# Shaping a nanobody against acyl carrier protein

The target is acyl carrier protein: MGIEEERYDANLDRVKKIVCDRLELDEDEVTLTSLFHEEHGSDSLQSIEILAALEADFDIEIDQSQLPRMVNVKGVYEVVAETIGW

The starting nanobody, numbered sequentially rather than by an antibody scheme: QVQLQESGGGLVQPGGSLRLSCAASGFTSSRAVLSWVRQAPGEGREWVSSIHVSGDSTYYADSVKGRFTIARDNVKNTLYLLMDSLKSDDTAVYYCAKLEAPSPGSPSKRYWGQGTQVTVSS

The predicted pose of the binder on its target:
């Protein structure tokens, strides 16, 4: 499920906070579509740490095959939403 | 203070096996992520494998899937990397890393060991 017209979504905010904490960035440095690697300099260790932090926070399992989708906040949100059933 | 100590590296022939250990002392959270990261000469660090302490989830880089196994002994607070079918491309210094989950008033912290050398020589 994608993000539609909502400017503020508590679930999106929760996902963004986790991502920014792991990337060591302020939330205002990151947009919905800004790319973690190309624009924010993330590496593969940080990508796994984001996945694991999301699993712990939402109490879910995310298949590692989803990592290619988790390249920006939008992609991460969509993976989490699909996994939970939002 | 968390301290991480790697051991078990060495010289091995291609096709051989090694077991790396990472002993952790100090605080250990049930929400930590434990990882192995390697760095070959003249290269950046490459993530190898991770395990989530509170879950059964394990993760592997494509380059090591099917050959390496990450495991944890919760009683000894020790992380392992079982390395089979070693190739020359696996030659690197291997570091263990620990990311502690955040808690109120205490953001995430990342800890690194000093590394152990693995050399695969034909």
């Amino acid at each position: 499920m994608g993000i539609e017209e909502e400017r503020y979504d508590a679930n999106l905010d929760r996902v963004k906070k986790i991502v920014c904490d792991r990337l060591e960035l302020d939330e205002d440095e990151v947009t919905l579509t800004s790319l973690f690697h190309e624009e924010h300099g993330s590496d593969s260790l940080q990508s796994i740490e984001i996945l694991a932090a999301l699993e712990a926070d939402f109490d879910i399992e995310i298949d590692q095959s989803q990592l290619p989708r988790m390249v920006n906040v939008k992609g991460v949100y969509e993976v989490v939403a699909e996994t939970i059933g939002w | 203070q968390v301290q991480l100590q790697e051991s078990g590296g060495g010289l091995v022939q291609p096709g051989g096996s090694l077991r790396l250990s990472c002993a952790a002392s100090g605080f250990t959270s049930s929400r930590a992520v434990l990882s192995w990261v390697r760095q070959a000469p003249g290269e950046g660090r490459e993530w190898v494998s991770s395990i989530h302490v509170s879950g059964d989830s394990t993760y592997y880089a494509d380059s090591v899937k099917g050959r390496f196994t990450i495991a944890r002994d919760n009683v000894k607070n020790t992380l392992y990397l079982l390395m089979d079918s070693l190739k020359s491309d696996d030659t690197a210094v291997y570091y263990c890393a620990k990311l502690e989950a955040p808690s109120p008033g205490s953001p995430s912290k990342r800890y690194w060991g000093q590394g152990t050398q693995v050399t695969v020589s034909s």

Nothing here is measured at the bench; the structures and all effects on binding are computed predictions.

## 1. H52W+R110Y

Does H52W+R110Y improve binding to the target? No, it is predicted to make binding worse. In the starting design, our first reference, H52 in CDR2 rests against target A52 and A56 and hydrogen-bonds to the A52 backbone. R110 in CDR3 forms a salt bridge with target E49. Tryptophan may crowd the helix, and tyrosine cannot supply the charge, but the variant has no reliable pose in which to check either idea.

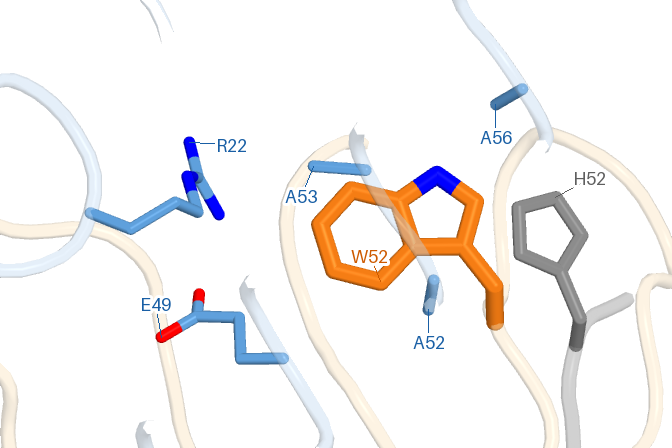
H52W near target R22, E49, A52, A53 and A56, with the old side chain gray, the new one orange and target residues blue. Here and below, any dashes link polar atoms that lie close in one sampled model; the description keeps to bonds found in a majority of the models.

## 2. S57F+L99F

Is binding enhanced by S57F+L99F? No, predicted binding is essentially unaltered. CDR2 position 57 goes from grazing target E55 to grazing Q64. In CDR3, F99 keeps leucine's contacts with target R22 and E49 and adds A52, while binder H52 loses its hold on that same alanine. Gain and loss may cancel, and the reference stays.

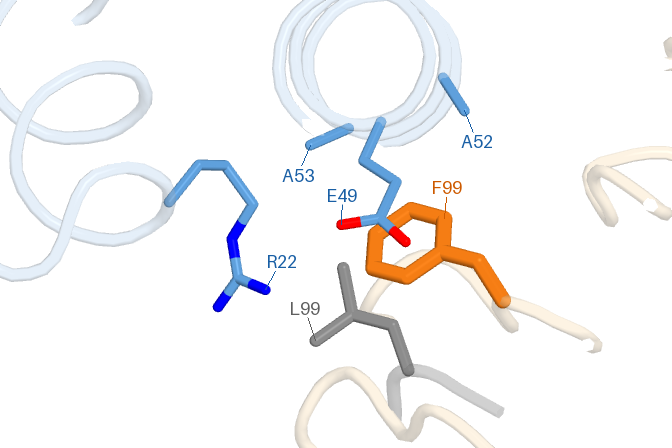
L99F beside target R22, E49, A52 and A53.

## 3. G55Q

Is G55Q a weaker or stronger partner for the target? Far stronger, the prediction says. G55 in CDR2 makes no lasting contact, whereas glutamine reaches target A56 and lies against it. That added packing plausibly outweighs the loss of binder H52's hydrogen bond to the target A52 backbone. This variant becomes the reference.

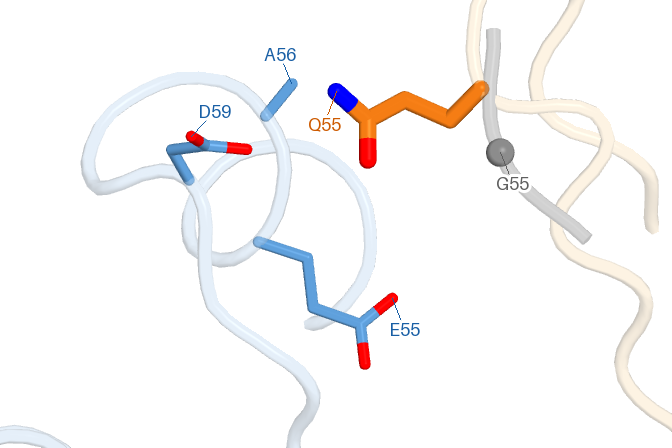
G55Q beside target E55, A56 and D59.

## 4. L99R+P102R

Would L99R+P102R make the nanobody worse at binding or better? Much worse, as modelled, with no dependable pose. In the reference's CDR3, L99 lies against target R22 and E49, and P102 against D21. Arginines might seem suited to those two acids, but R99 would also bring positive charge next to target R22. Repulsion is one possible cause, and losing proline's restraint on the loop is another.

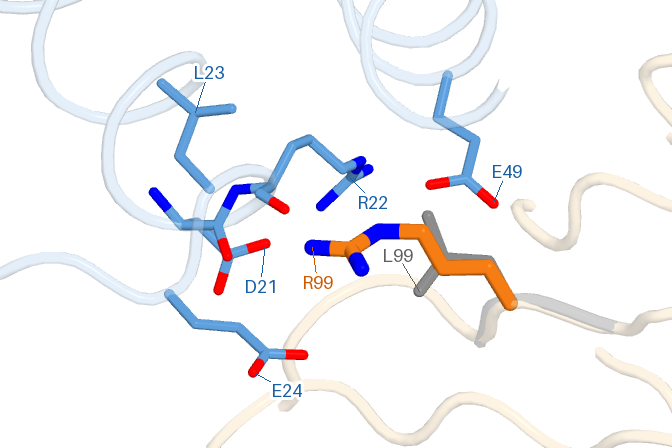
L99R overlaid on the reference pose, near target D21, R22, E24 and E49.

## 5. H52Y+S108H+R110F

What does H52Y+S108H+R110F do to complex formation? It is predicted to disfavour it strongly. In the reference, H52 touches target A52 and A56, S108 in CDR3 hydrogen-bonds to target D21, and R110 now pairs with both target E24 and E49. Phenylalanine can form neither salt bridge, which makes it a suspect, but three mutations and no trustworthy pose leave the cause open.

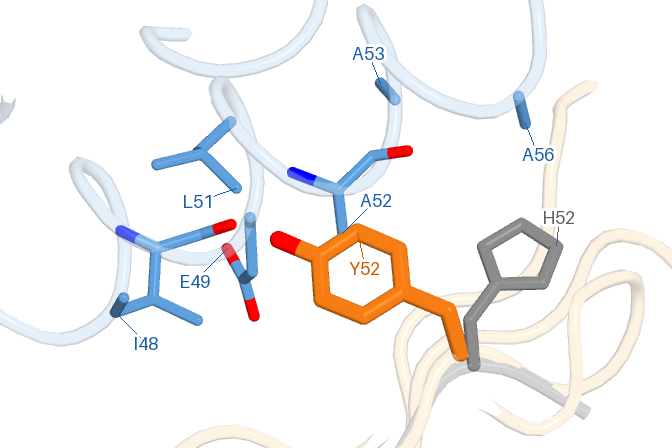
H52Y overlaid on the reference pose, near target I48, E49, A52 and A56.

## 6. Y59V+L99K+R110Y

Does Y59V+L99K+R110Y improve binding? No, computed binding is far worse, and no convincing complex emerges. Y59 in CDR2 normally spreads across target I48, L51, A52, E55 and Q64 and hydrogen-bonds to E55. Valine has neither that reach nor the hydroxyl. K99 would also put a like charge beside target R22, and Y110 gives up arginine's salt bridges, so all three may contribute.

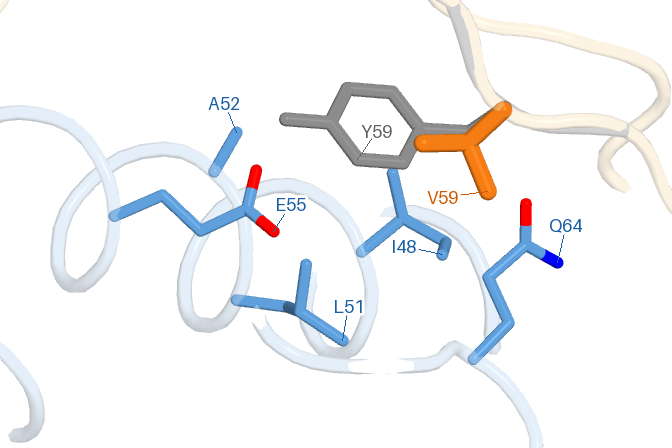
Y59V overlaid on the reference pose, among target I48, L51, A52, E55 and Q64.

## 7. T58Q+R110S

Is binding enhanced by T58Q+R110S? No, it is predicted to be greatly diminished, and the pose is uncertain. T58 in CDR2 only brushes target Q64, whereas R110 holds target E24 and E49, which a short, neutral serine could hardly do. Removing this arginine recurs among the losing variants, suggesting that its charge matters, although it has not been changed alone.

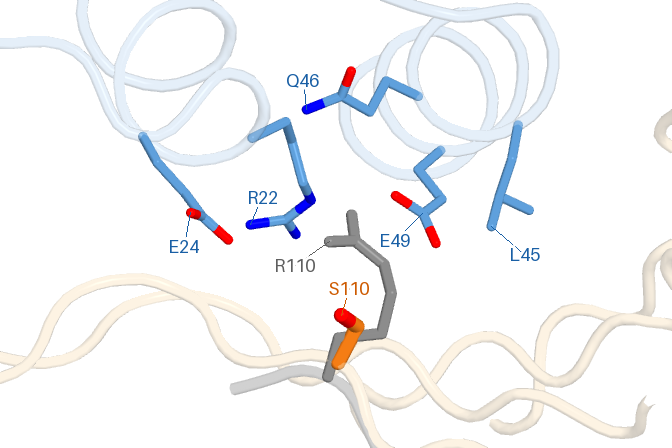
R110S overlaid on the reference pose, near target E24, L45, Q46 and E49.

## 8. L99N

Is L99N a weaker or stronger partner? Far weaker, by prediction, and here a single mutation is responsible. Binder L99 sits against target R22 and E49, whose long side chains offer some nonpolar surface. In this version of the loop, polar asparagine apparently cannot make up for that packing, though there is no reliable pose to show what it does instead.

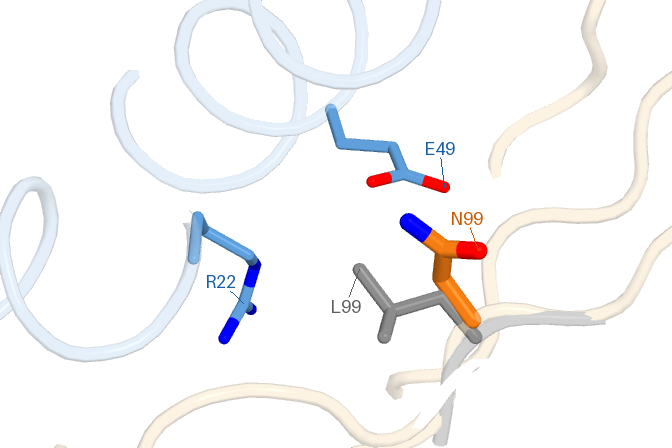
L99N overlaid on the reference pose, beside target R22 and E49.

## 9. R31K+V33I+P107R

Would R31K+V33I+P107R make binding worse or better? Better, as computed. In CDR1, position 31 has no stable contact before or after, but isoleucine's extra carbon at 33 turns a glancing touch on target E49 and A52 into packing. In CDR3, P107 only skims target D21, while R107 lies against target E24, hydrogen-bonds to the E24 and L25 backbone and forms a salt bridge with D26. A long cation seems well suited to this acidic loop, though the credit cannot be divided. All three mutations join G55Q in the reference.

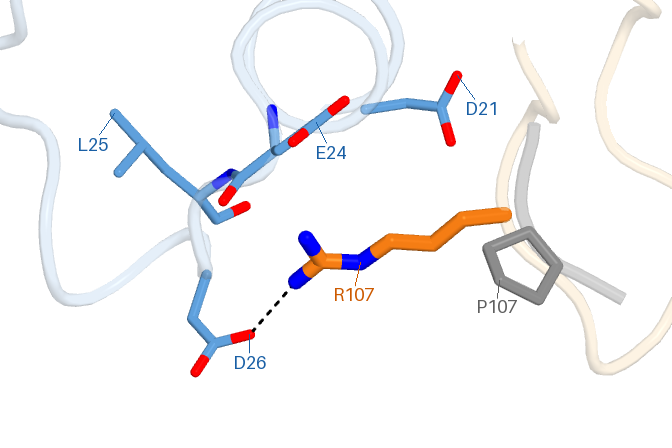
P107R beside target D21, E24, L25 and D26.

## 10. Y59H+L99E+R107K

How does Y59H+L99E+R107K affect complex formation? The complex is predicted to be strongly disfavoured, with no settled pose. Histidine offers less surface than Y59 to the target helix around I48 and L51. E99 would face target E49 as well as R22, risking repulsion. K107 keeps the charge for target D26 but may not reproduce arginine's bonds to the neighbouring backbone. Any of these could matter.

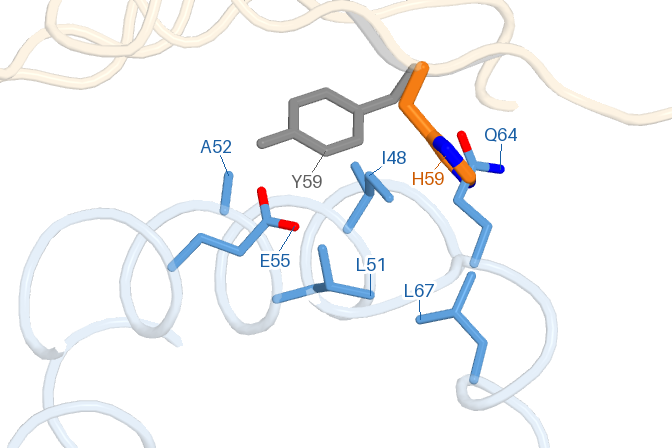
Y59H overlaid on the reference pose, among target I48, L51, A52, E55 and Q64.

## 11. I33S

Does I33S improve binding? No, modelled binding gets worse. Where binder I33 fits against target E49 and A52, serine scarcely reaches them. Elsewhere, binder R110 gains contact with target L45 but loses its salt bridge to E24, and framework W47 loses a backbone hydrogen bond to target S44. The bulk of isoleucine probably helps seat the nanobody on the helix.

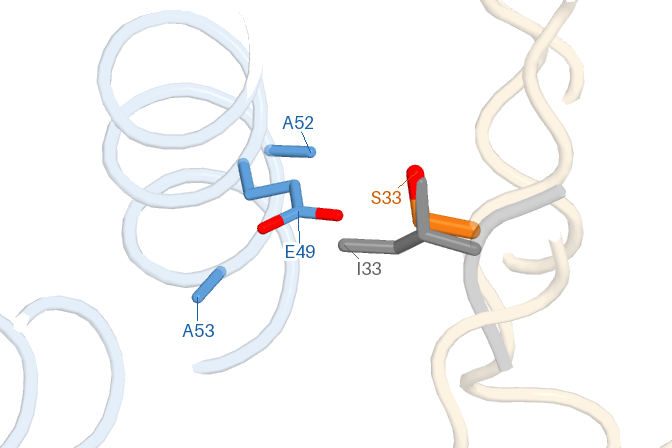
I33S beside target E49, A52 and A53.

## 12. I33V+Q55D

Is binding enhanced by I33V+Q55D? No, it is expected to fall sharply. Binder V33 keeps only a faint touch on target A52, D55 gives up glutamine's contact with target A56, and binder Y59 also slips off A52. Both new side chains are shorter, and aspartate may be repelled by the target's nearby E55. The nanobody seems to lose its grip at several points along one helix.

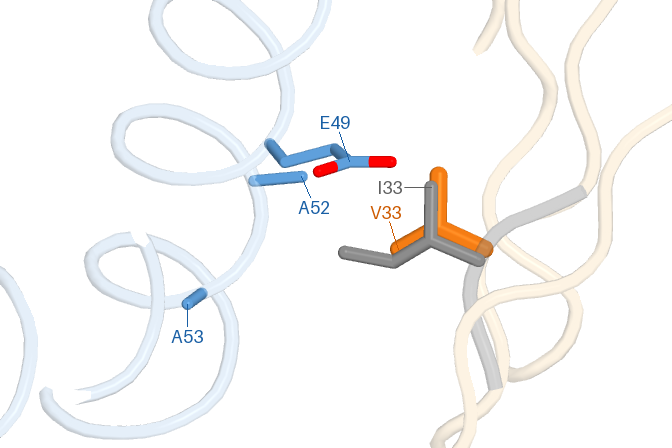
I33V beside target E49, A52 and A53.

## 13. L99N+S108Y

Is L99N+S108Y a weaker or stronger partner? Stronger, according to the prediction. N99 keeps contact with target E49 and replaces leucine's packing on R22 with hydrogen bonds from both its backbone and its side chain. Y108 trades serine's hydrogen bonds to target D21 for packing across D21 and R22. The binder's K31 backbone and I33 now engage R22 too, and I33 reaches target A53. In exchange, binder W47 lets go of target S44, and Y59 of target Q64.

L99N alone is strongly unfavourable in variant 8, so context matters. Y108 may hold R22 where asparagine can bond to it, but the mutations from variant 9 could also contribute. Both new mutations enter the reference.

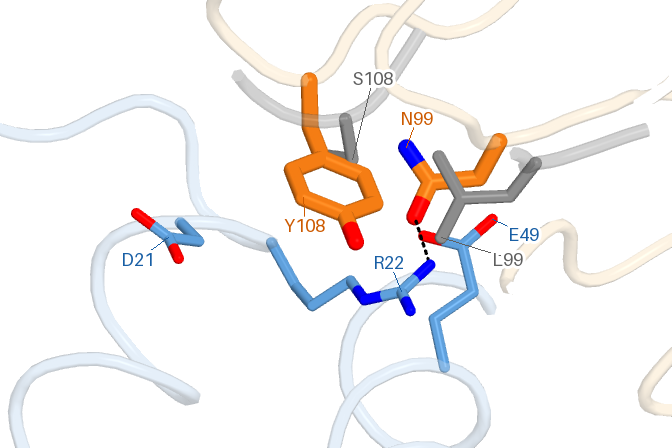
L99N+S108Y beside target D21, R22 and E49.

## 14. Y59W+N99Y

Would Y59W+N99Y make binding worse or better? Far worse, as predicted. W59 keeps target I48 and L51 and reaches Q64, but loses A52 and E55, including the hydrogen bond. Y99 lies against target R22 and E49 without asparagine's hydrogen bonds. Binder K31 and I33 also release R22, and R110 leaves target Q46. The larger rings seem a poor exchange for well-placed polar groups.

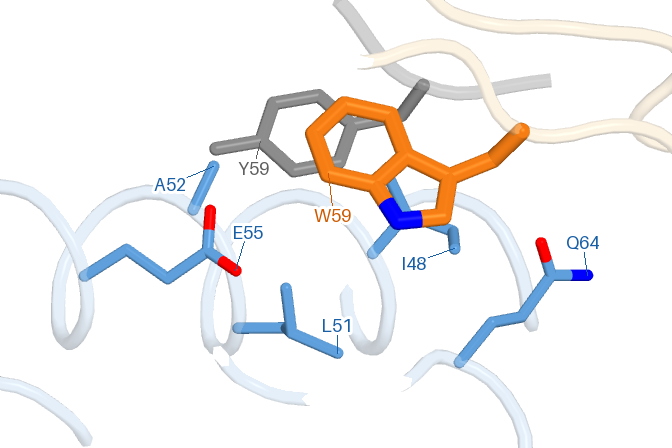
Y59W among target I48, L51, A52, E55 and Q64.

## 15. K31S+Y108D

What does K31S+Y108D do to complex formation? It is predicted to disfavour it. S31 retains the backbone hydrogen bond to target R22. D108 still touches target D21 and R22, adding a backbone bond to the first and a salt bridge to the second. Binder R107 and R110 gain contacts too, while framework R45 loses its salt bridge with target D43. These contacts do not readily explain the decline.

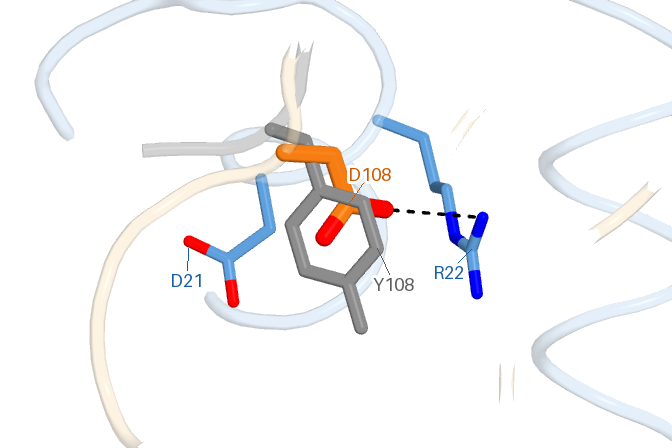
Y108D beside target D21 and R22.

## 16. Q55V+Y59F+Y108H

Does Q55V+Y59F+Y108H improve binding? No, computed binding is worse. V55 still meets target A56. F59, lacking the hydroxyl, loses the hydrogen bond to target E55 and exchanges I48 for Q64. H108 keeps its packing on target D21 and R22 and adds hydrogen bonds to both, yet R22 loses binder I33 and the backbone bond from N99, and binder R110 leaves target Q46. The losses may outweigh the new bonds, but no one mutation can be blamed.

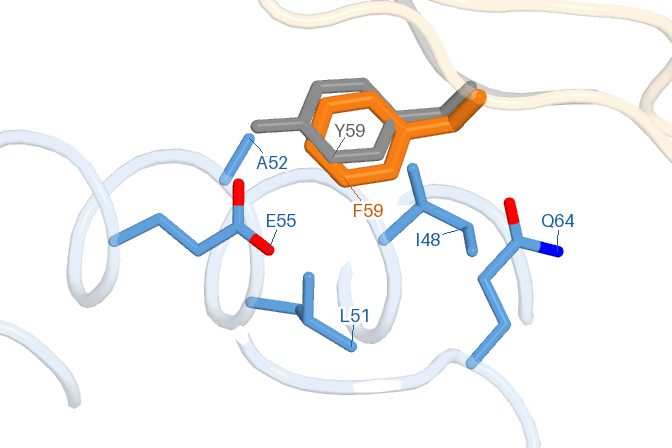
Y59F among target I48, L51, A52, E55 and Q64.

## 17. S106V

Is binding enhanced by S106V? No, it is predicted to be essentially unaltered. Neither serine nor valine at this CDR3 position makes sustained contact with the target, which probably explains the indifference. The reference keeps its serine.

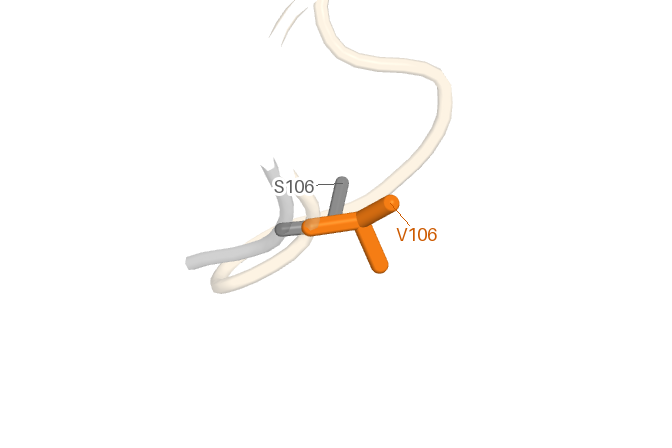
S106V, with no target residue close enough to be drawn.

## What the target asks of a binder

The best design is variant 13, which carries R31K+V33I+G55Q+L99N+P107R+S108Y. It is predicted to bind far better than the starting nanobody, and its interface is modelled with confidence.

Its sequence: QVQLQESGGGLVQPGGSLRLSCAASGFTSSKAILSWVRQAPGEGREWVSSIHVSQDSTYYADSVKGRFTIARDNVKNTLYLLMDSLKSDDTAVYYCAKNEAPSPGSRYKRYWGQGTQVTVSS

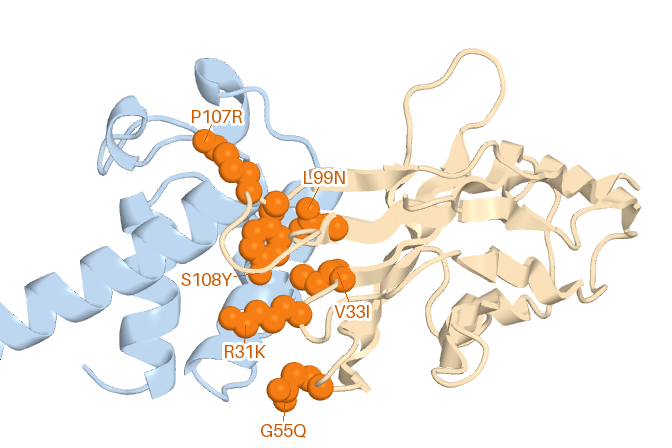
The final complex, with the target pale blue, the binder pale orange and the side chains that differ from the start as orange spheres.

Along the target's helical face, the predictions favour side chains with enough reach to pack closely: isoleucine at binder position 33 against E49, A52 and A53, and glutamine at 55 against A56, which binder H52 also touches. At 59 they favour tyrosine, whose ring covers target I48, L51 and A52 while its hydroxyl can bond to E55. Framework V37, W47 and W112 cover target L45, though no variant tests them.

For the target's acids, the predictions favour arginine at binder 107, facing E24 and D26, and at 110, facing E49. Target R22 appears best served by a group: hydrogen bonds from binder N99 and the K31 backbone, with packing from I33 and Y108. Asparagine at 99 is favoured only in that company.

The predictions argue against shrinking position 33 and, less certainly because the mutations come in combinations, against a charge at 99, aspartate at 55, or replacing Y59, Y108 or R110.